# Swapping residues in a minibinder for an Aha1-like domain

The target is the Activator of Hsp90 ATPase homologue 1/2-like C-terminal domain-containing protein.

Target sequence: MNTADFTTTILVSQSPEEVFNAVTNVRGWWSEEIEGNTAAQNDQFDYHYEDVHRCKIELIEVIPNQKVVWLVKENYFNFTEDKTEWTGTKPTFEITAKDGKTELRFTHFGLTSEYECFEICRGAWTNYIQNSLKKLIETGKGEPNATGKPQTENEKRLSKS

Starting binder sequence: GKSHLEIFEEFKAEVLREVDAFIKEHNLNDDYARKFLRDLFANFDKLLELIIMLDLGLISEEEYEEKYERVRRRILAKFRRFQVYYTVR

This is the structural model for those sequences.
Amino acid sequence: MNTADFTTTILVSQSPEEVFNAVTNVRGWWSEEIEGNTAAQNDQFDYHYEDVHRCKIELIEVIPNQKVVWLVKENYFNFTEDKTEWTGTKPTFEITAKDGKTELRFTHFGLTSEYECFEICRGAWTNYIQNSLKKLIETGKGEPNATGKPQTENEKRLSKS
Amino acid sequence: GKSHLEIFEEFKAEVLREVDAFIKEHNLNDDYARKFLRDLFANFDKLLELIIMLDLGLISEEEYEEKYERVRRRILAKFRRFQVYYTVR
């Protein structure tokens, strides 16, 4: 079968150490509501997005300034028939010095076009990696999901009406 | 063309060749691999059941194509997940 795992790559002028520090600052680019630890080998954290997606992740390999491998230990999607299809997959961050710049390659091993969630997950990962994480690296401030974002979105709608 | 059964048998044979090669390459015989294999064969049975239901007129061609494709994709996704479990990056 010739189906590839989802991958996306960014190139930045910051050092491998700066990229690594941003990657492990998961609250800075993915969600402000991350619970747990996100930086060291064997750390575990919980992510959620409304009632749509919840997962528990363990950092199973951390090589400073070079590599971070997540293992999805638990997963729930409310919109798929296979509710747990991320479970056992490995979102992986690889950092390489390249011609005076730093390349970050994100690969979600196991996430292929055969997954029910693929189009939604590909879109979400592209936004978080290409926009939020890149901005965190380049400027020090990303665009993670905000604390209480569903209530904040509702409040914005109500204040506009 | 090929009949729905011929398409199924070719798909099953291809998946089993790849699964066999992977199991041999990594010398797998643990409980996780056994659970994967049981689930794989259960899903092959679901595909065969869809063919039978189509032949009996119990589902339309459109319903058949949709459901067959969904189970086929699930088989491939679960095989990739199985491979990822044993490979460390």
């Amino acid at each position: 079968m010739n189906t590839a795992d989802f991958t996306t790559t960014i190139l930045v002028s910051q050092s491998p150490e700066e990229v690594f520090n941003a990657v492990t600052n998961v609250r800075g680019w993915w969600s402000e509501e991350i619970e747990g630890n996100t930086a060291a080998q064997n750390d575990q954290f919980d992510y959620h997005y409304e009632d749509v997606h919840r997962c528990k992740i363990e950092l199973i390999e951390v090589i400073p300034n070079q590599k971070v491998v997540w293992l999805v230990k638990e997963n729930y999607f409310n919109f798929t028939e296979d509710k747990t299809e991320w479970t056992g997959t490995k979102p992986t961050f690889e950092i390489t010095a390249k011609d005076g710049k730093t390349e970050l390659r994100f690969t979600h091993f196991g996430l292929t076009s055969e997954y029910e969630c693929f189009e939604i997950c590909r879109g979400a990962w592209t936004n978080y990696i290409q926009n939020s994480l890149k901005k965190l690296i380049e400027t020090g401030k990303g665009e993670p999901n905000a604390t209480g974002k569903p209530q904040t979105e509702n409040e914005k709608r109500l204040s506009k009406s | 063309g090929k009949s729905h059964l011929e398409i199924f048998e070719e798909f099953k044979a291809e998946v089993l060749r790849e699964v066999d090669a992977f199991i041999k390459e990594h010398n797998l015989n643990d409980d996780y691999a056994r659970k994967f294999l049981r689930d794989l064969f259960a899903n092959f049975d679901k595909l065969l059941e869809l063919i039978i239901m189509l032949d009996l007129g119990l589902i339309s061609e459109e319903e058949y194509e949709e459901k067959y494709e969904r189970v086929r994709r699930r088989i491939l996704a679960k095989f990739r997940r199985f491979q990822v479990y044993y490979t460390v990056r």

All structures and binding outcomes here are computed predictions, not measurements.

1. The predicted effect of Arg80Tyr/Val84Ile on binding, judged against the starting design, is a reduction. Both positions lie on the binder's third helix. Arg80 originally forms a salt bridge with target Asp5, while Val84 rests against target Lys90 and Phe109 and hydrogen-bonds to Lys90 through its backbone. The variant cannot be placed reliably on the target, so its contacts offer no explanation, and both swaps are dropped.

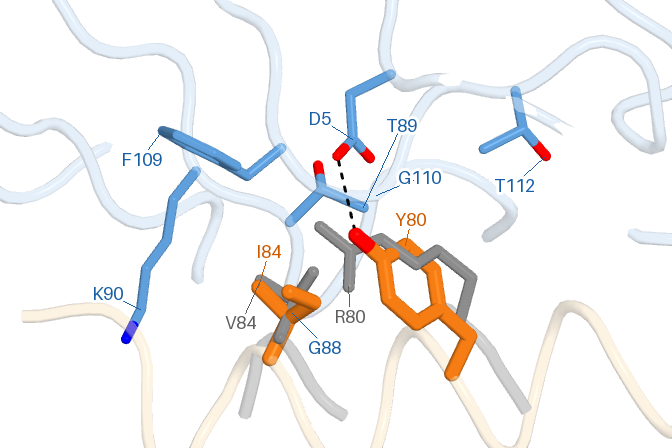
Arg80Tyr/Val84Ile near target Asp5, Lys90 and Phe109, with old side chains in gray, new ones in orange and target residues in blue. These views use one predicted model apiece and draw its polar contacts as dashes; the text counts only contacts that most of the models share.

2. The Glu14Asp/Arg72Leu variant is predicted to lose affinity. Glu14, on the first helix, lies against target Met1, and Arg72, on the third, has no lasting partner on the target. Aspartate keeps the charge with less reach, and leucine removes a charge. Again the binding position is too uncertain to interpret, and the starting design stays.

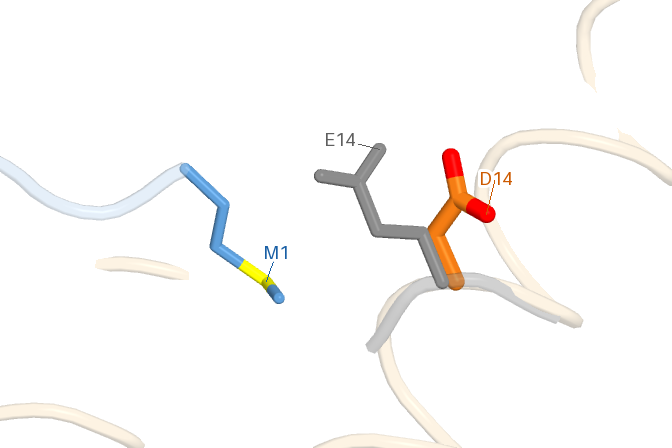
Glu14Asp beside target Met1.

3. Leu76Asn/Arg81Gln greatly improves predicted binding and becomes the best design so far. On the third helix, Asn76 touches target Met1 and Glu114, as leucine did. Arg81 had a salt bridge with target Asp82, whereas Gln81 hydrogen-bonds to the backbone of target Thr87 and lies along Thr87, Gly88 and Thr89. Binder Lys78 takes over Asp82, and binder Tyr85 gains contact with target Leu71 and a backbone hydrogen bond to Lys90. The shorter, neutral glutamine may let the helix settle against this strand, though the two swaps cannot be credited separately.

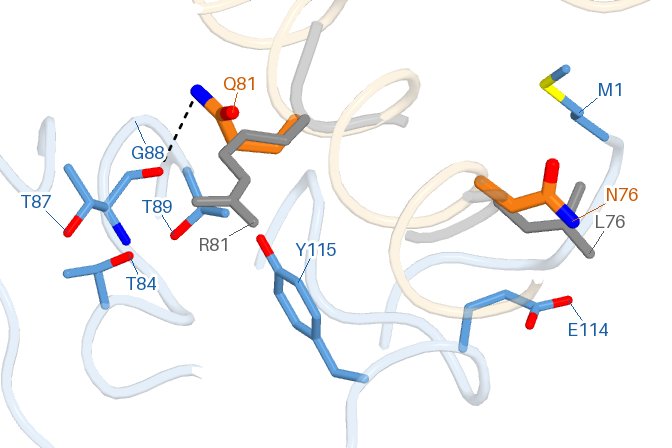
Leu76Asn/Arg81Gln with target Met1, Thr87, Gly88, Thr89 and Glu114.

4. Judged against the best design so far, the computed effect of Arg34Lys/Lys78Gln on binding is a reduction. Position 34, on the second helix, stays clear of the target with either residue. Lys78 had a salt bridge with target Asp82 and a hydrogen bond to Thr84, but Gln78 only grazes Asp82. Losing those bonds may account for the drop in this particular model. Neither swap is kept.

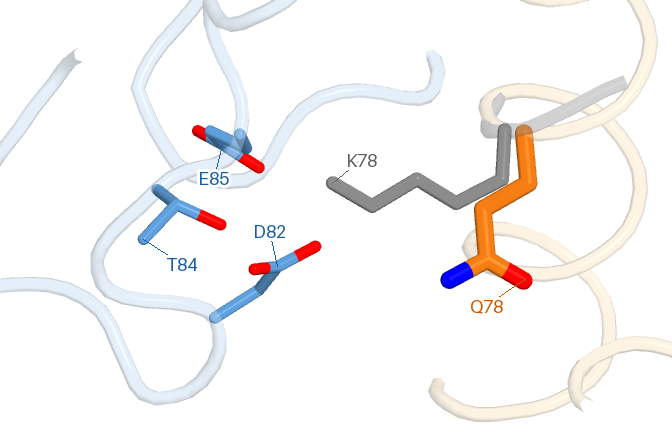
Lys78Gln with target Asp82, Thr84 and Glu85.

5. The Arg73Ile/Phe79Trp variant is expected to lose much of its affinity and is set aside. Arg73, on the third helix, hydrogen-bonds to the backbone of target Ser113 and pairs with the charge of Glu114. Isoleucine can make neither bond and simply leans on Glu114. The bulkier Trp79 loses phenylalanine's contact with target Met1, and binder Asn76 comes away from both Met1 and Glu114. The damage is spread too widely to pin on one swap.

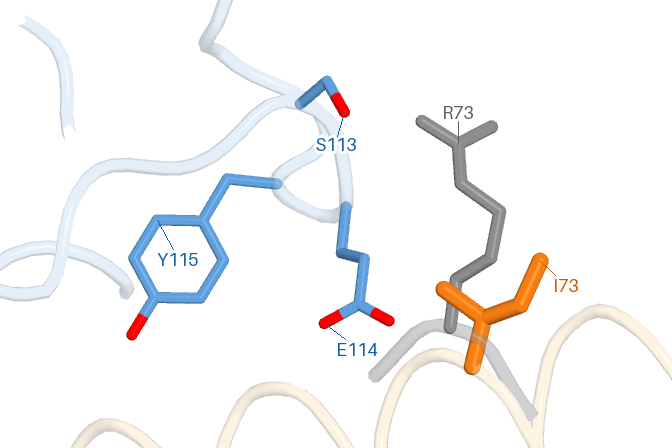
Arg73Ile with target Ser113, Glu114 and Tyr115.

6. Tyr32Val/Gln81Arg sharply weakens predicted binding and is not kept. Tyr32, on the second helix, only brushed target Thr87 and Gly88, and valine does not reach them. Arg81 leaves the Thr87 to Thr89 stretch that glutamine occupied, returns to target Asp82, and bonds to the backbone of Thr84 and Glu85. Meanwhile binder Lys78 loses its own bridge to Asp82. A new salt bridge may be worth little when it takes a neighbour's partner.

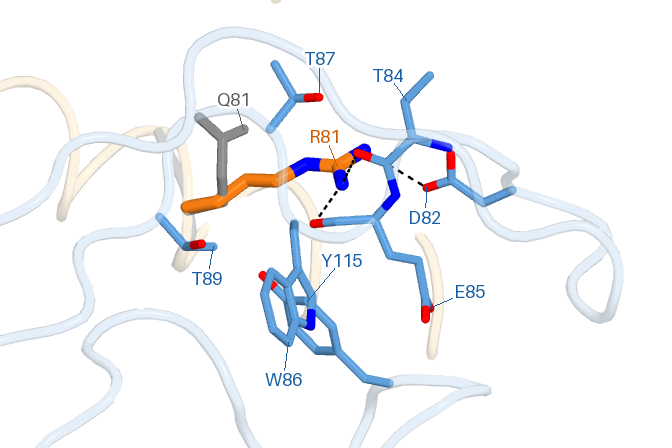
Gln81Arg with target Asp82, Thr84, Glu85, Thr87 and Thr89.

7. The modelled effect of Glu18Tyr/Arg73Ala on binding is about neutral, so the best design so far stands. Tyr18, on the first helix, loses glutamate's faint contact with target Met1. Ala73 still touches target Glu114 but gives up arginine's polar bonds, while binder Asn76 gains a hydrogen bond to Glu114, perhaps compensating. Arginine thus appears dispensable here, so its removal alone is unlikely to explain design 5.

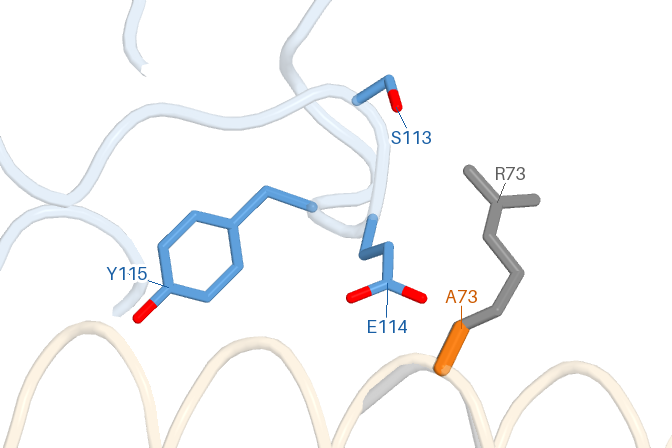
Arg73Ala with target Ser113, Glu114 and Tyr115.

8. The Arg70Leu/Arg89Gln variant is predicted to gain affinity and becomes the best design so far. On the third helix, Leu70 trades a salt bridge with target Glu81 for contact with Glu116. In the binder's terminal loop, Gln89 keeps the backbone hydrogen bond to target Lys67 and also settles against Lys90 and Phe109. Binder Thr87 replaces Val88 in bonding to Lys90. A neutral residue plausibly sits more comfortably than arginine near these target lysines, although either swap could supply the gain.

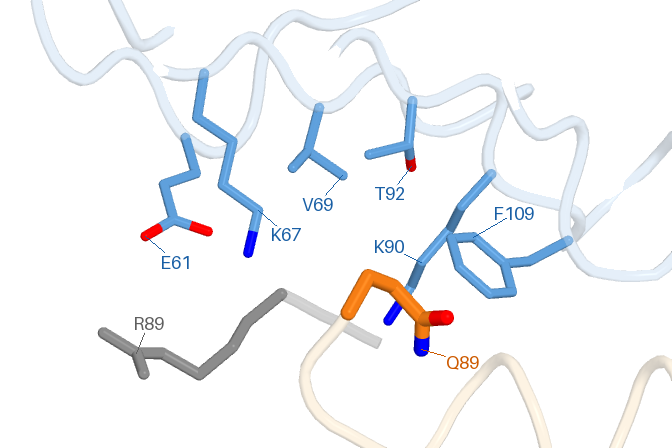
Arg89Gln with target Lys67, Val69, Lys90 and Phe109.

9. Arg73Lys/Val84Tyr strongly weakens computed binding and is discarded. Before the swaps, Arg73 bonds to the backbone of target Ser113 and Tyr115, and Val84 fits against target Lys90 and Phe109. Afterwards no dependable bound arrangement emerges. Lysine keeps the charge, while tyrosine is far larger than valine. Since design 1 also enlarged position 84 and left the placement uncertain, crowding there is a reasonable suspicion.

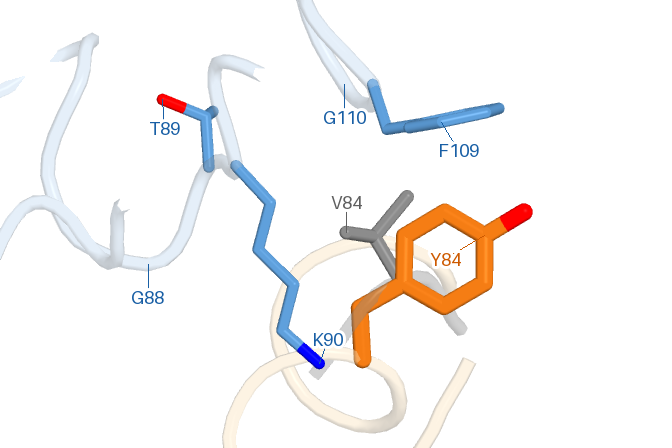
Val84Tyr with target Thr89, Lys90 and Phe109.

10. Compared with the best design so far, the predicted effect of Arg72Asp/Gln89Trp is a reduction in binding. Arg72 only skimmed target Met1 and Glu114. Aspartate loses that touch and brings negative charge toward an acidic loop. Trp89 retains the backbone bond to target Lys67 and the contact with Phe109, but leaves Lys90. Either the charge reversal or the added bulk could be responsible, and both are dropped.

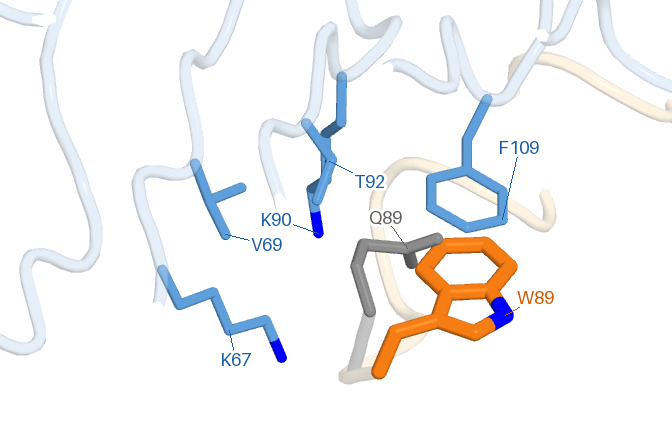
Gln89Trp with target Lys67, Val69, Lys90 and Phe109.

11. The Leu70Arg/Lys78Met variant suffers a large predicted loss of affinity and is not kept. Arg70 regains its salt bridge with target Glu81, but binder Arg74 loses its bridges to Glu81 and Glu116, which suggests that the two arginines compete. Methionine resembles lysine in length but lacks its charged tip, and Met78 no longer engages target Asp82 or Thr84. The binder's grip on the acidic loops thus loosens in more than one place.

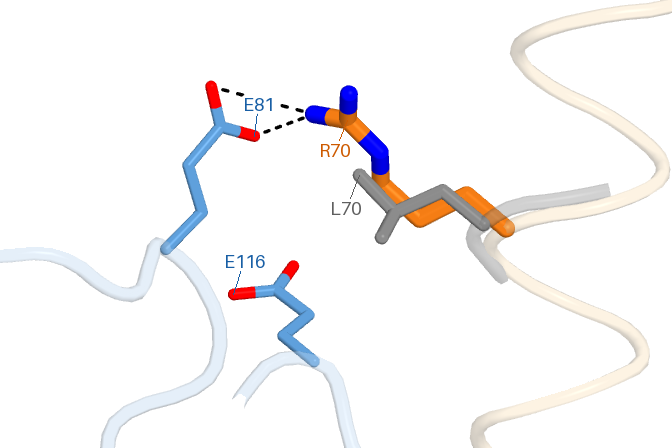
Leu70Arg with target Glu81 and Glu116.

12. Ile52Arg/Lys78Gln improves predicted binding and becomes the best design so far. Position 52, on the second helix, has no persistent target contact before or after. This time Gln78 hydrogen-bonds to target Asp82 and Thr84, and binder Gln81 shifts from target Thr87 and Gly88 toward Thr84 and Tyr115. Lys78Gln was also part of design 4, where it made neither bond and predicted binding fell. Its value probably depends on the rest of the binder, and an indirect contribution from Arg52 cannot be excluded.

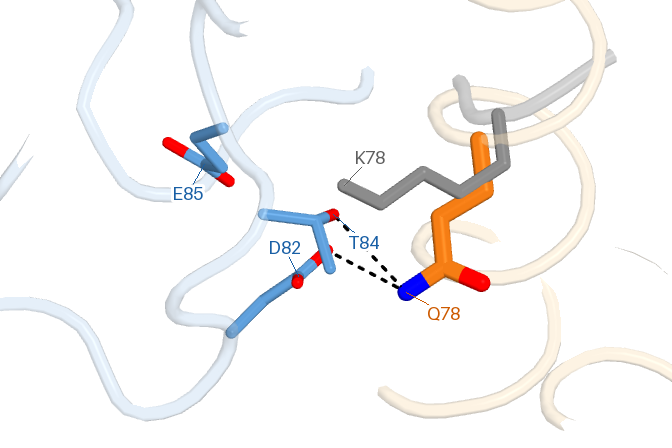
Lys78Gln with target Asp82, Thr84 and Glu85.

13. The computed effect of Glu18Ala/Gln81Tyr on binding is a large reduction, and neither swap is retained. Ala18 loses only a marginal contact with target Met1. Gln81 had hydrogen bonds to target Thr84 and Tyr115, but the binder now docks differently, with Tyr81 against target Val52, Phe79 and Ile120. Because position 18 tolerated a swap in design 7, the likelier cause is that an aromatic ring does not fit glutamine's polar niche.

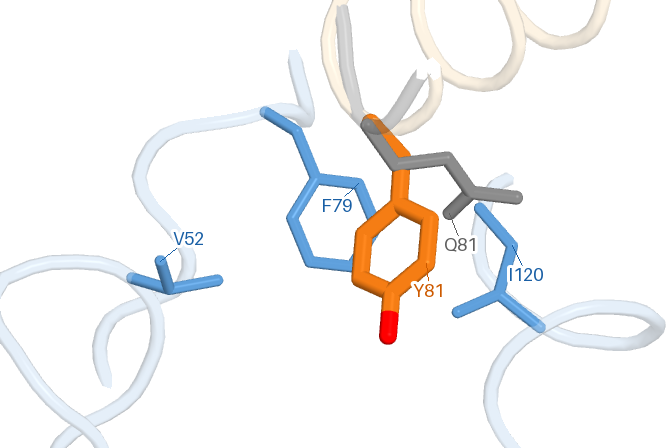
Gln81Tyr with target Val52, Phe79 and Ile120, the old binder being laid onto the new pose.

14. The Val15Thr/Arg80Tyr variant is expected to lose affinity and is dropped. Thr15, on the first helix, gives up a slight contact with target Met1. Tyr80 replaces the salt bridge to target Asp5 with a hydrogen bond and adds contact with Gly110 and Thr112, and binder Tyr32 reaches target Thr87 and Gly88. However, binder Arg73 loses its bonds to the target backbone, and Arg74 its bridge to target Glu81. The ring may gain local contact by shifting the helix away from other partners.

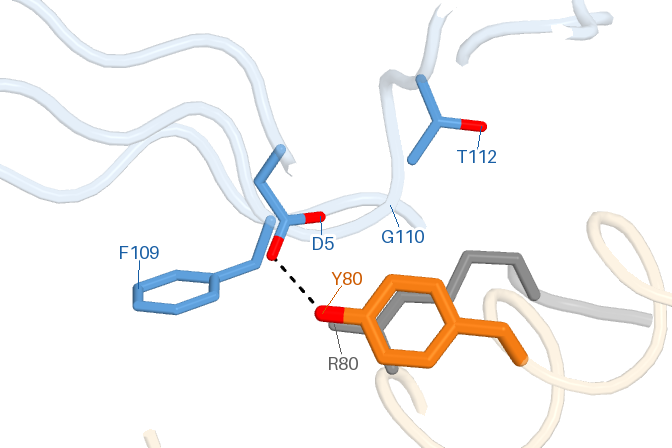
Arg80Tyr with target Asp5, Gly110 and Thr112.

15. Gln81Glu/Thr87Ile greatly weakens modelled binding and is not carried forward. Glutamate has nearly glutamine's shape, but it is negative and cannot donate a hydrogen bond from its side chain. It keeps the bond to target Tyr115 and loses those to Thr84, probably a poor trade amid so many acidic target residues. In the binder's terminal loop, Ile87 loses threonine's backbone bond to target Lys90. Binder Arg74 also moves from target Glu81 and Glu116 to Asp82 and Thr84.

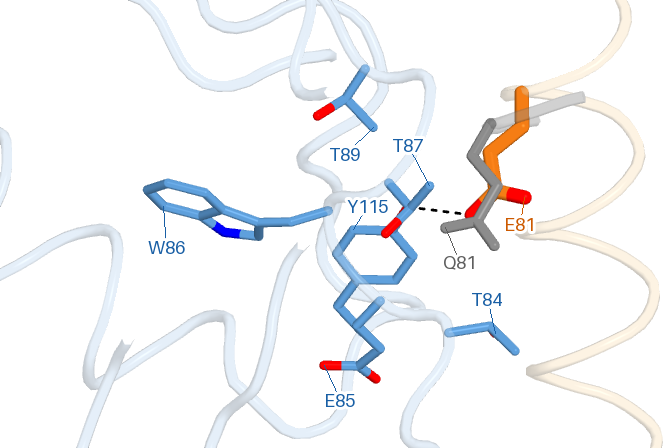
Gln81Glu with target Thr84, Glu85 and Tyr115.

16. The predicted effect of Leu70Phe/Arg73Lys on binding is roughly neutral, leaving the best design so far unchanged. Phe70 touches target Glu81 as well as Glu116. Lys73 keeps the bond to the backbone of target Ser113 and still lies against Glu114, but loses the salt bridge and the bond to Tyr115. Both substitutes appear tolerable, which points further toward Val84Tyr as the trouble in design 9.

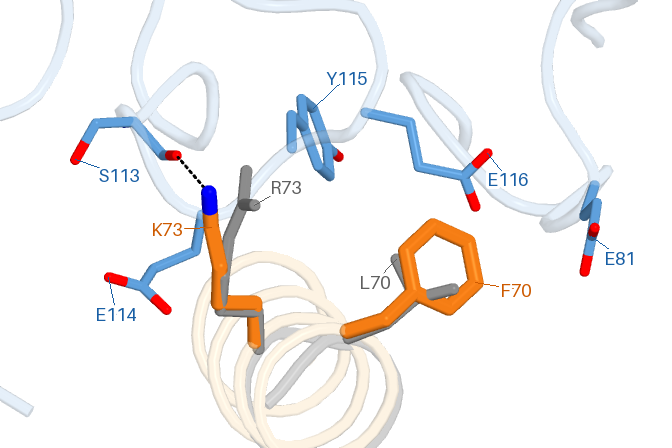
Leu70Phe/Arg73Lys with target Glu81, Ser113, Glu114 and Glu116.

17. The Arg73Leu/Gln78Asn variant is predicted to lose a great deal of affinity, and both swaps are dropped. Leu73 makes none of arginine's polar bonds and scarcely meets target Glu114. Asn78, one carbon shorter than glutamine, bonds to target Tyr115 instead of Asp82 and Thr84. Binder Arg74 also loses its bridges to target Glu81 and Glu116. Since alanine was tolerated at 73, leucine's bulk or asparagine's short reach may matter more than the missing charge.

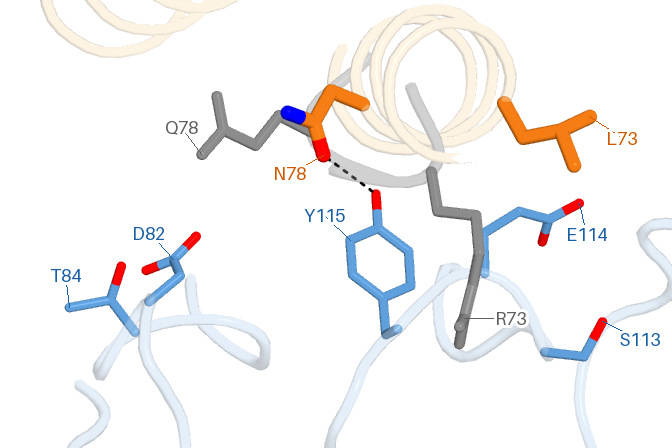
Arg73Leu/Gln78Asn with target Asp82, Thr84, Ser113, Glu114 and Tyr115.

The best design overall is design 12, which carries Ile52Arg/Arg70Leu/Leu76Asn/Lys78Gln/Arg81Gln/Arg89Gln. It is predicted to bind far better than the starting design, and its interface is modelled with confidence.

Final binder sequence: GKSHLEIFEEFKAEVLREVDAFIKEHNLNDDYARKFLRDLFANFDKLLELIRMLDLGLISEEEYEEKYELVRRRINAQFRQFQVYYTVQ

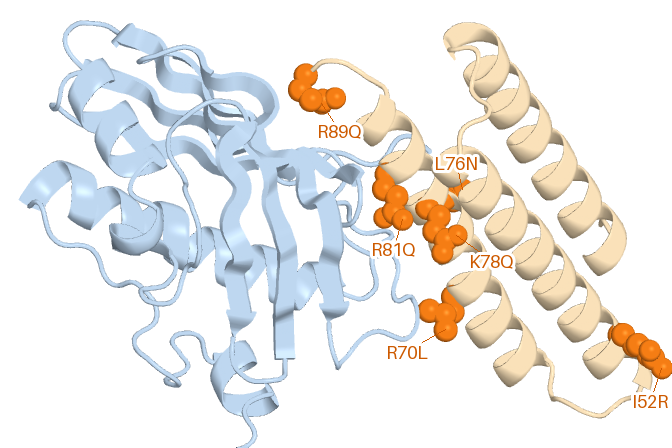
The whole final complex, with the target in pale blue, the binder in pale orange and side chains that differ from the start as orange spheres.

For this target, the predictions favor an interface carried by the binder's third helix and terminal loop, though paired swaps make each single preference an inference. Facing the acidic loops, they favor well-spaced positive charges: binder Arg74 with target Glu81 and Glu116, Arg80 with Asp5, and Arg73 with Glu114, although lysine or alanine can serve at 73. Position 70 does well with leucine or phenylalanine. Position 78 suits a long polar side chain that reaches target Asp82 and Thr84, and position 81 suits neutral glutamine beside target Thr84 and Tyr115. Binder Asn76, Ala77 and Phe79 fill in against target Met1, Glu114 and Tyr115.

Along the target's strands, the predictions favor compact Val84 against Lys90 and Phe109, Tyr85 against Leu71 and Gly88, and neutral Gln89 against Val69, Lys90 and Phe109. These binder residues and Thr87 also supply backbone hydrogen bonds. The changes to avoid, on the same computed evidence, are larger residues at 84, arginine, tyrosine or glutamate at 81, methionine or asparagine at 78, leucine or isoleucine at 73, and tyrosine at 80, along with extra arginines that compete for an acidic partner already in use.